A phenylalanine on a helix of the target, a bacterial DUF433 domain-containing protein, offered its ring to the starting nanobody. Tyrosines and a leucine extended this hydrophobic patch, with acidic side chains nearby.

Target sequence: MTPSLNGQALIIRNERGLTISGTRITLYDVMDYMSAQYPPKFIQELFELTEEQIKAALAYIETNRDTVEAEYQIVLKEAEELRRHYEEKNRDLIARLAAQPPKPGQEAVRAKLQAAKAKFESRS

Starting nanobody (VHH): QLQLVESGGGLVQAGGSMRLSCAASGTISRMIVGWHRQAPGKQRELVAKIILSHPYYDDSVKGRFTISRDNTKNTVYLQMNSLKVEDTAVYYCAARTSIRSPPDYWGQGTQVTVSS

Computed backbone of the complex, before any changes:
């Protein structure tokens, strides 16, 4: 059952998944803190939710536990995959930037940065 | 967009104290702010983080380091006491809005060197 206010559902599904209407907060965001055993009052304060909003989120999760939990596990898996990709891309980007020739007009600045970097690395 | 600038690093004697500051160019009051460190040849590691007023610490610094925030100044602090040589590292401030995402913003880092 989806709680509503003035005929509008408080929990909706959009491109982010199950979301608290009028916010960018998903039920998976709420579950991140529920699983870490933070009380509802902390979650409410953190996300600046009304009492109606946090109550609706918790009620929806409890009523639809199996579905919401399954979706949450997918979200966690996707977040971990994204974290690994970001780490690989960041390392690759740093390597590519270090290999690029200096842009015109930046040769002196880049030389100063490389000299400073080499001096720093040799001391520590 | 959001810029983070660390300050307060330097050289300190073992057993000494130092306070790092992370100043933000905008509001960070509801962001998850953390201090990470990277020693030469090692992977970057989380040292402490703060969510609203609730701190978390890595076991290696618990009892010695204290993270705090001043939302009126958009600044997060790391008070480091009883410093050890193994605390020597570049310390980075990082901020994110979701605990499931990598940090969205990183500072440039500040060097902390602890001499014996």
């Amino acid at each position: 059952m989806t709680p509503s206010l003035n005929g509008q559902a408080l929990i909706i599904r959009n491109e982010r998944g199950l979301t608290i209407s009028g916010t960018r907060i998903t039920l998976y965001d709420v579950m991140d803190y529920m699983s870490a055993q933070y009380p509802p009052k902390f979650i409410q304060e953190l996300f600046e939710l009304t009492e109606e909003q946090i109550k609706a989120a918790l009620a929806y999760i409890e009523t639809n536990r199996d579905t919401v939990e399954a979706e949450y596990q997918i979200v966690l898996k996707e977040a971990e995959e994204l974290r690994r990709h970001y780490e690989e891309k960041n390392r690759d980007l740093i390597a590519r930037l270090a290999a690029q020739p200096p842009k015109p007009g930046q040769e002196a600045v880049r030389a100063k940065l490389q000299a400073a970097k080499a001096k720093f690395e040799s001391r520590s | 967009q959001l810029q983070l600038v660390e300050s307060g690093g330097g050289l300190v004697q073992a057993g000494g104290s130092m306070r790092l500051s992370c100043a933000a160019s905008g509001t960070i009051s509801r962001m998850i702010v953390g201090w990470h460190r990277q020693a030469p040849g090692k992977q970057r590691e989380l040292v402490a983080k703060i969510i609203l007023s609730h701190p978390y610490y890595d076991d290696s610094v618990k009892g010695r380091f204290t993270i705090s925030r001043d939302n009126t100044k958009n600044t997060v602090y790391l008070q480091m006491n009883s410093l050890k040589v193994e605390d020597t590292a570049v310390y980075y401030c990082a901020a994110r809005t979701s605990i499931r995402s990598p940090p969205d913003y990183w500072g440039q880092g500040t060097q902390v060197t602890v001499s014996s």

All structures and binding outcomes here were predicted in silico, not measured. Residues are numbered sequentially along each chain, not by an antibody scheme.

At the start, the binder's CDR2 covered the hydrophobic patch, with Ile51 against target Tyr33, Phe42 and Leu46, and Leu52 against target Phe42, Glu45 and Leu46. In CDR1, Arg30 formed a salt bridge with target Glu48. In CDR3, Arg100 paired with target Asp29 and Asp32, and Pro102 rested on target Tyr86. Each trial mutated the best binder so far, the parent sequence, and was compared with it.

Trial 1, I32Y+R100L, ranked far lower than the starting design. Binder Ile32, in CDR1, had only grazed target Tyr33. Binder Arg100, besides its salt bridges, had lain along target Val75 and Leu76 and made a backbone hydrogen bond with target Arg83. The variant could not be placed reliably, so there were no new contacts to inspect. Leucine cannot balance the charge of aspartates, which made the lost arginine the likelier cause, although the mutations were not tested separately.

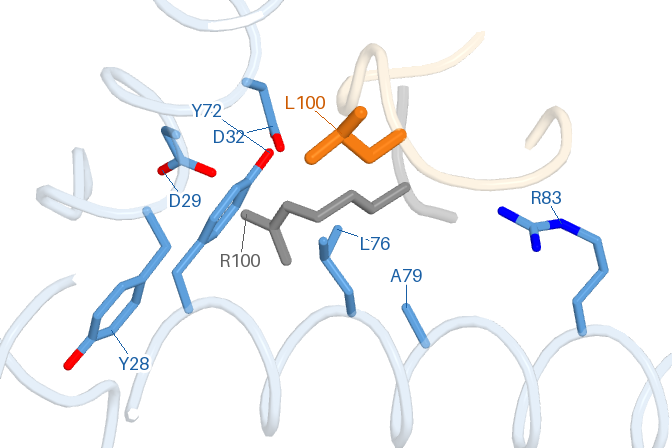
R100L laid onto the parent's pose near target Asp29, Asp32, Leu76 and Arg83, with the old side chain gray, the new one orange and target residues blue. The close-ups each come from a single predicted structure, whose polar contacts are dashed; the text follows the consensus of the predictions, so the two can differ.

In trial 2, the predicted effect of I32V+L52I+Y56F+R100G was strongly negative. The changes at binder positions 32 and 52 were conservative, while Y56F removed the hydroxyl from a CDR2 residue that had hydrogen-bonded to target Tyr38. Glycine at binder position 100 left nothing to reach the target's aspartates. Again no trustworthy complex emerged, and any of the four mutations could have contributed.

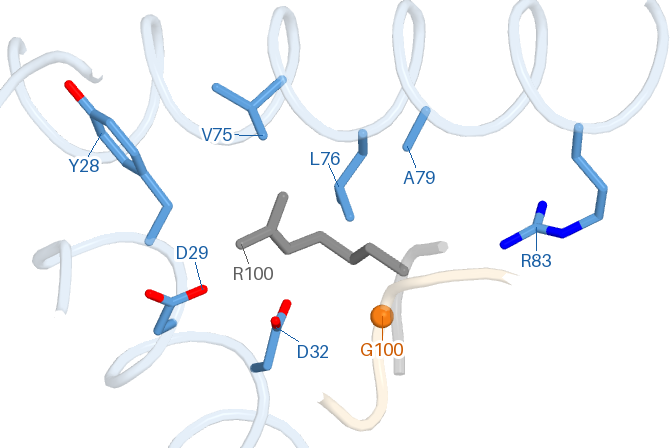
R100G laid onto the parent's pose, with target Asp29, Asp32, Val75, Leu76 and Arg83.

Trial 3, H54Y+I99P, was predicted to improve binding. In CDR2, His54 had leaned on target Phe42 alone, whereas Tyr54 also reached target Tyr38. In CDR3, Pro99 kept the isoleucine's contact with target Asp32 and added target Tyr33, and the binder shifted its position. A larger ring plausibly suited the aromatic patch, and proline may have steadied the loop just ahead of binder Arg100. Neither could be credited alone, and both entered the parent sequence.

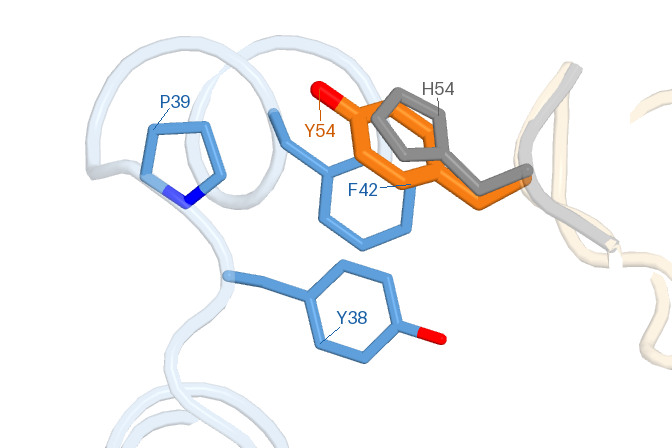
H54Y beside target Tyr38, Pro39 and Phe42, with the old binder laid onto the new pose.

With R30K+Y56R+R96I+T97K, trial 4 scored above the parent sequence. Binder Lys30 preserved the salt bridge to target Glu48 but gave up the arginine's packing there and its hydrogen bond to the backbone of target Glu45. Binder Tyr56 had by now lost steady contact, and its replacement, Arg56, lay against target Tyr38 and hydrogen-bonded to the backbone of target Ala36. In CDR3, position 96 stayed out of contact, and Lys97 just brushed target Tyr33.

The binder moved again, bringing its Ile51 onto target Tyr38, its Arg100 onto target Ala79 and its Pro102 onto target Leu82. Arginine can lie along a ring while donating a hydrogen bond to a carbonyl, so binder Arg56 was an attractive explanation, though this trial did not isolate it. All four mutations were carried forward.

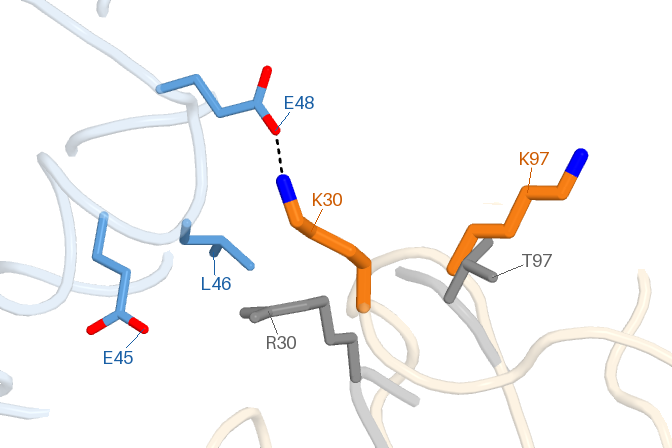
R30K+T97K, shown with target Glu45, Leu46 and Glu48.

The trial 5 variant, L52G+Y54F+P102A+P103L, was predicted to bind more weakly. Binder Leu52 had covered target Phe42, Glu45 and Leu46, but glycine hardly reached even Phe42. Binder Phe54 held the aromatic contacts while losing target Pro39. In CDR3, Ala102 kept target Leu82 and Tyr86 and added Arg83, and Leu103 met target Tyr86 as the proline had. Since CDR3 retained its contacts, the cost probably came from thinner packing in CDR2. The parent sequence was kept.

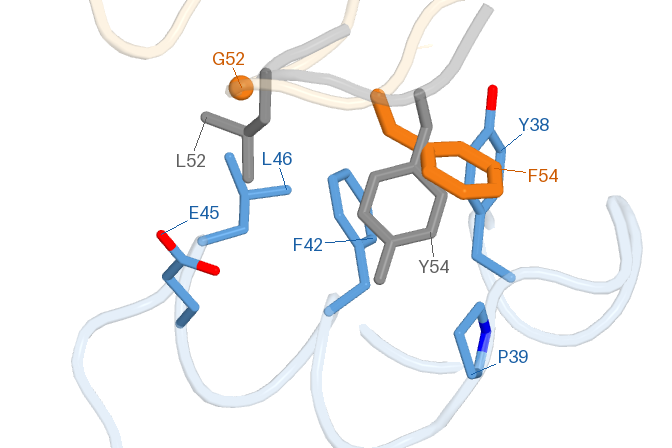
L52G+Y54F beside target Tyr38, Pro39, Phe42, Glu45 and Leu46.

Trial 6 made the single mutation P103I and ranked far higher. Binder Pro103 had rested on target Tyr86, yet Ile103 made no lasting contact with the target. Elsewhere, binder Lys30 gained packing against target Glu48. These contacts did not explain so large a gain. Replacing proline frees the backbone and might have let CDR3 settle more favorably, but that was conjecture. This variant became the parent sequence.

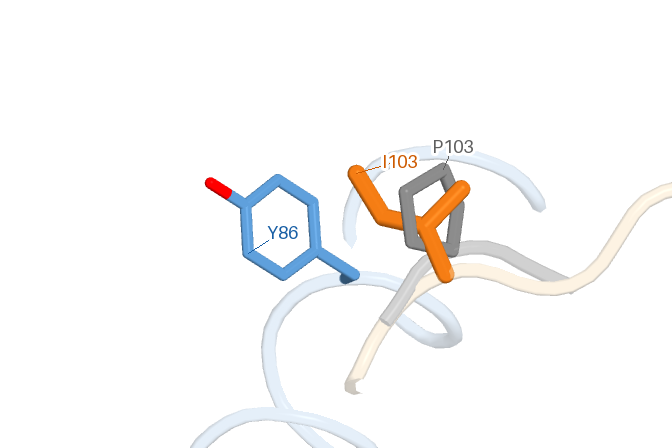
P103I, shown with target Tyr86.

In trial 7, I103V left predicted binding essentially unchanged. The binder shifted, and its Val103 skimmed target Tyr86, which the isoleucine had not engaged. Both side chains are hydrophobic and beta-branched, and the extra carbon of isoleucine apparently mattered little. The parent sequence retained Ile103.

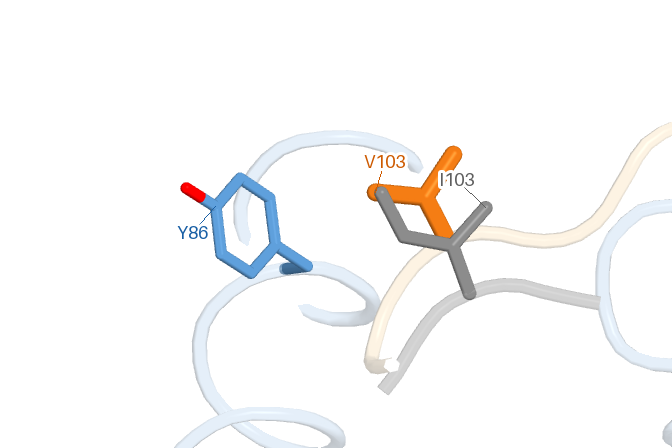
I103V, shown with target Tyr86.

Trial 8, K49V+R100M, scored far below the parent sequence. Lys49, in CDR2, had made only glancing contact with target Tyr38, while binder Arg100 had bridged target Asp29 and Asp32 and lain against Val75, Leu76 and Ala79. The model found no convincing placement for the variant. Methionine is long and flexible like arginine but uncharged, which suggested that hydrophobic reach was not enough here, although K49V might also have done harm.

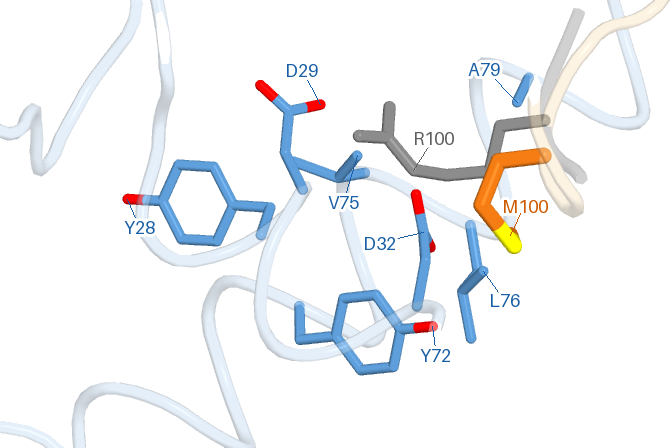
R100M laid onto the parent's pose among target Asp29, Asp32, Val75, Leu76 and Ala79.

R56W, in trial 9, was predicted to impair binding. Binder Arg56 had hydrogen-bonded to the backbone of target Ala36 and lain on target Tyr38, and tryptophan kept neither contact. Binder Lys30 also lost its packing on target Glu48. This single mutation supported a role for the arginine, whose flexible reach to the backbone a rigid ring apparently could not reproduce, even with an aromatic partner nearby.

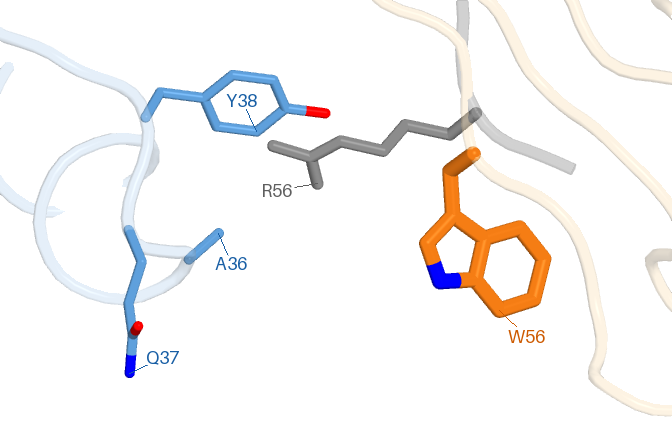
R56W near target Ala36, Gln37 and Tyr38.

Trial 10 introduced L52Y, and the predicted effect was large and negative. Where binder Leu52 had fitted against target Phe42, Glu45 and Leu46, tyrosine touched them only lightly, and binder Lys30 again lost its packing on target Glu48. The bigger side chain thus made less contact, probably because a flat, hydroxyl-tipped ring matched this surface less well than a compact, branched one.

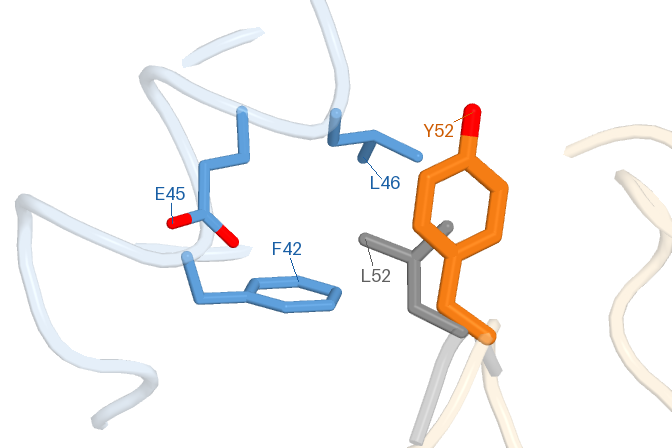
L52Y beside target Phe42, Glu45 and Leu46.

Trial 11, I51V+S53D+R56H+I103V, ranked lower than the parent sequence. Binder Val51 kept target Tyr38 and Phe42 but lost Tyr33, and binder His56 lost the arginine's hold on target Ala36 and Tyr38. Position 53, in CDR2, had no stable partner before or after. Binder Val103 settled on target Tyr86 and framework Arg44 gained a hydrogen bond to target Ser122, but these did not make up the difference. Given trial 9, losing binder Arg56 was a reasonable suspect.

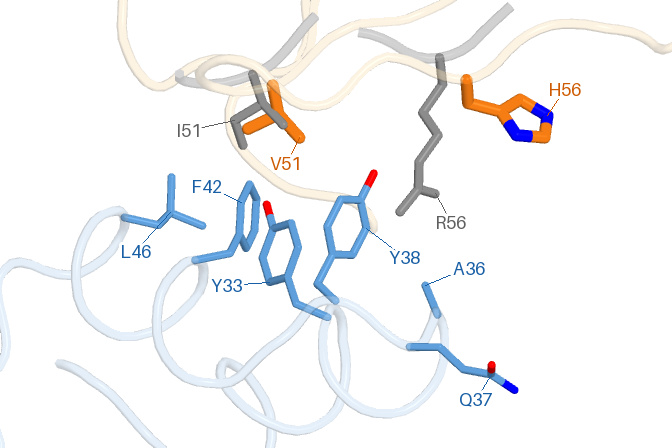
I51V+R56H, with target Tyr33, Ala36, Tyr38 and Phe42.

In trial 12, the R100L+P102L variant was predicted to bind far more weakly. Leucine at binder position 100 removed the charge facing target Asp29 and Asp32, and leucine at 102 replaced the proline that had sat on target Leu82 and Tyr86. No dependable binding geometry remained. A more hydrophobic CDR3 seemed a poor exchange for the salt bridges, though a change in loop shape could have added to the loss.

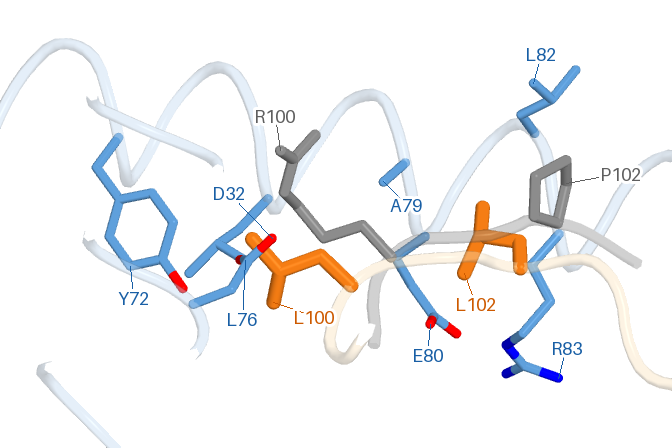
R100L+P102L laid onto the parent's pose, with target Asp32, Leu76, Ala79, Leu82 and Arg83.

Trial 13 put aromatics at the same positions, R100Y+P102W, and scored far below the parent sequence. This variant also could not be positioned with confidence. Tyrosine can donate a hydrogen bond to an aspartate but cannot offset its charge, and tryptophan may have been too bulky for the proline's place against target Leu82 and Tyr86. The two effects could not be separated.

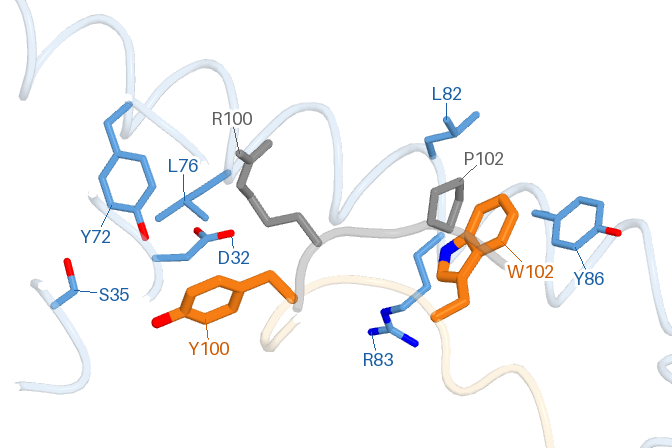
R100Y+P102W, with target Asp32, Leu76, Leu82, Arg83 and Tyr86.

I51V alone, in trial 14, ranked about level with the parent sequence. Binder Ile51 had contacted target Tyr33, Tyr38 and Phe42, and valine kept only Phe42, so the other contacts appeared dispensable. The packing of binder Lys30 on target Glu48 also disappeared at no clear cost, which argued against it as the explanation for trials 6, 9 and 10. The parent sequence kept Ile51.

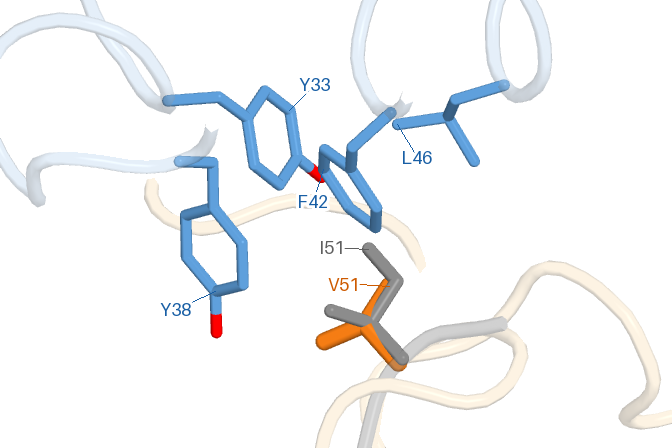
I51V among target Tyr33, Tyr38, Phe42 and Leu46.

Trial 15, I51V+S53D+R56Y+I103V, was predicted to impair binding severely. Binder Val51 held only target Phe42, binder Tyr56 lost the arginine's contacts with target Ala36 and Tyr38, and binder Asp53 and Val103 found no steady partner. Binder Lys30 moved its packing from target Glu48 to Leu46, and framework Arg44 came away from target Lys119. Each valine had been tolerated alone, so suspicion fell on R56Y, on S53D bringing negative charge toward an acidic site, or on the combination.

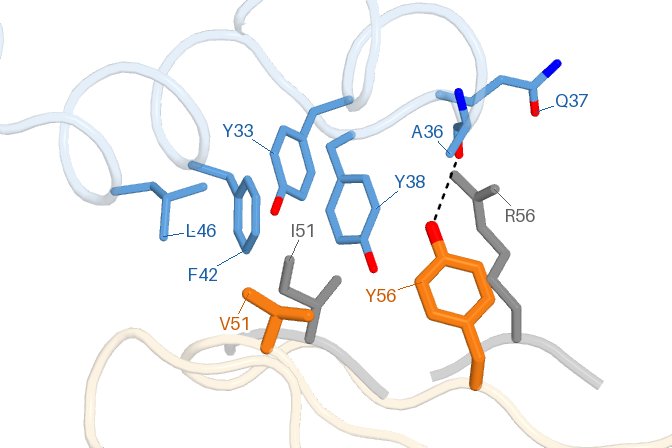
I51V+R56Y, with target Tyr33, Ala36, Tyr38, Phe42 and Leu46.

For L52R, in trial 16, the predicted effect was negative. Binder Arg52 kept target Leu46 but lost the leucine's contacts with target Phe42 and Glu45, and it formed no salt bridge with that glutamate. The binder shifted, losing the packing of its Lys30 on target Glu48 and of its Arg44 on target Lys119. Despite the nearby acid, this position seemed to reward hydrophobic fit more than complementary charge.

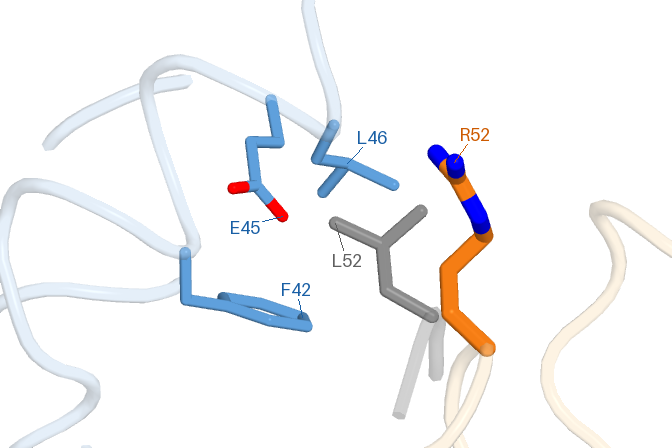
L52R beside target Phe42, Glu45 and Leu46.

The best design overall came from trial 6 and carried R30K+H54Y+Y56R+R96I+T97K+I99P+P103I. It ranked far higher than the start, and its interface was predicted with confidence.

Final sequence: QLQLVESGGGLVQAGGSMRLSCAASGTISKMIVGWHRQAPGKQRELVAKIILSYPRYDDSVKGRFTISRDNTKNTVYLQMNSLKVEDTAVYYCAAIKSPRSPIDYWGQGTQVTVSS

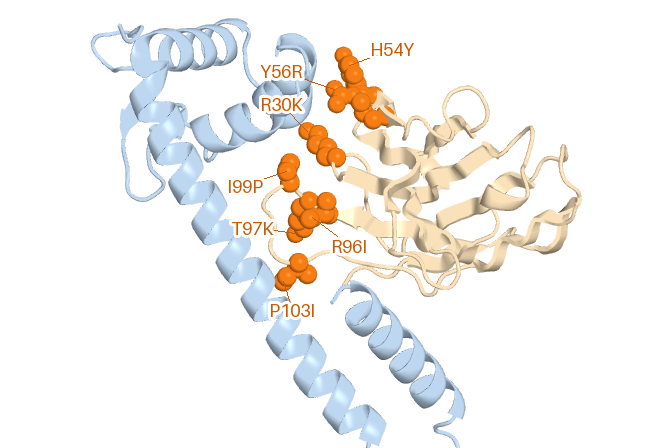
The whole final complex, with the target pale blue, the binder pale orange and the side chains that differ from the start as orange spheres.

The predictions favored, above all, arginine at binder position 100, with its charge on target Asp29 and Asp32 and its chain along target Val75, Leu76 and Ala79. Every variant that replaced it fell sharply, although each carried other mutations too. On either side, the favored design had Pro99 against target Asp32 and Tyr33 and Pro102 against target Leu82 and Tyr86. At binder position 103, isoleucine or valine was preferred to proline, for reasons the contacts did not reveal.

In CDR2, the predictions favored close packing around target Phe42 and Tyr38: isoleucine or valine at binder position 51, leucine at 52, tyrosine at 54 (never tested alone), and arginine at 56 to reach the backbone of target Ala36. Binder position 30 kept a positive charge facing target Glu48. The modelled interface was completed by binder Gln38 hydrogen-bonding to target Ser122, binder Asp104 pairing with target Arg123, and binder Arg44 and Trp106 resting on target Lys119, none of them probed by mutation. On these predictions, the binder changes to avoid were an uncharged residue at 100, a ring in place of arginine at 56, and tyrosine, arginine or probably glycine at 52.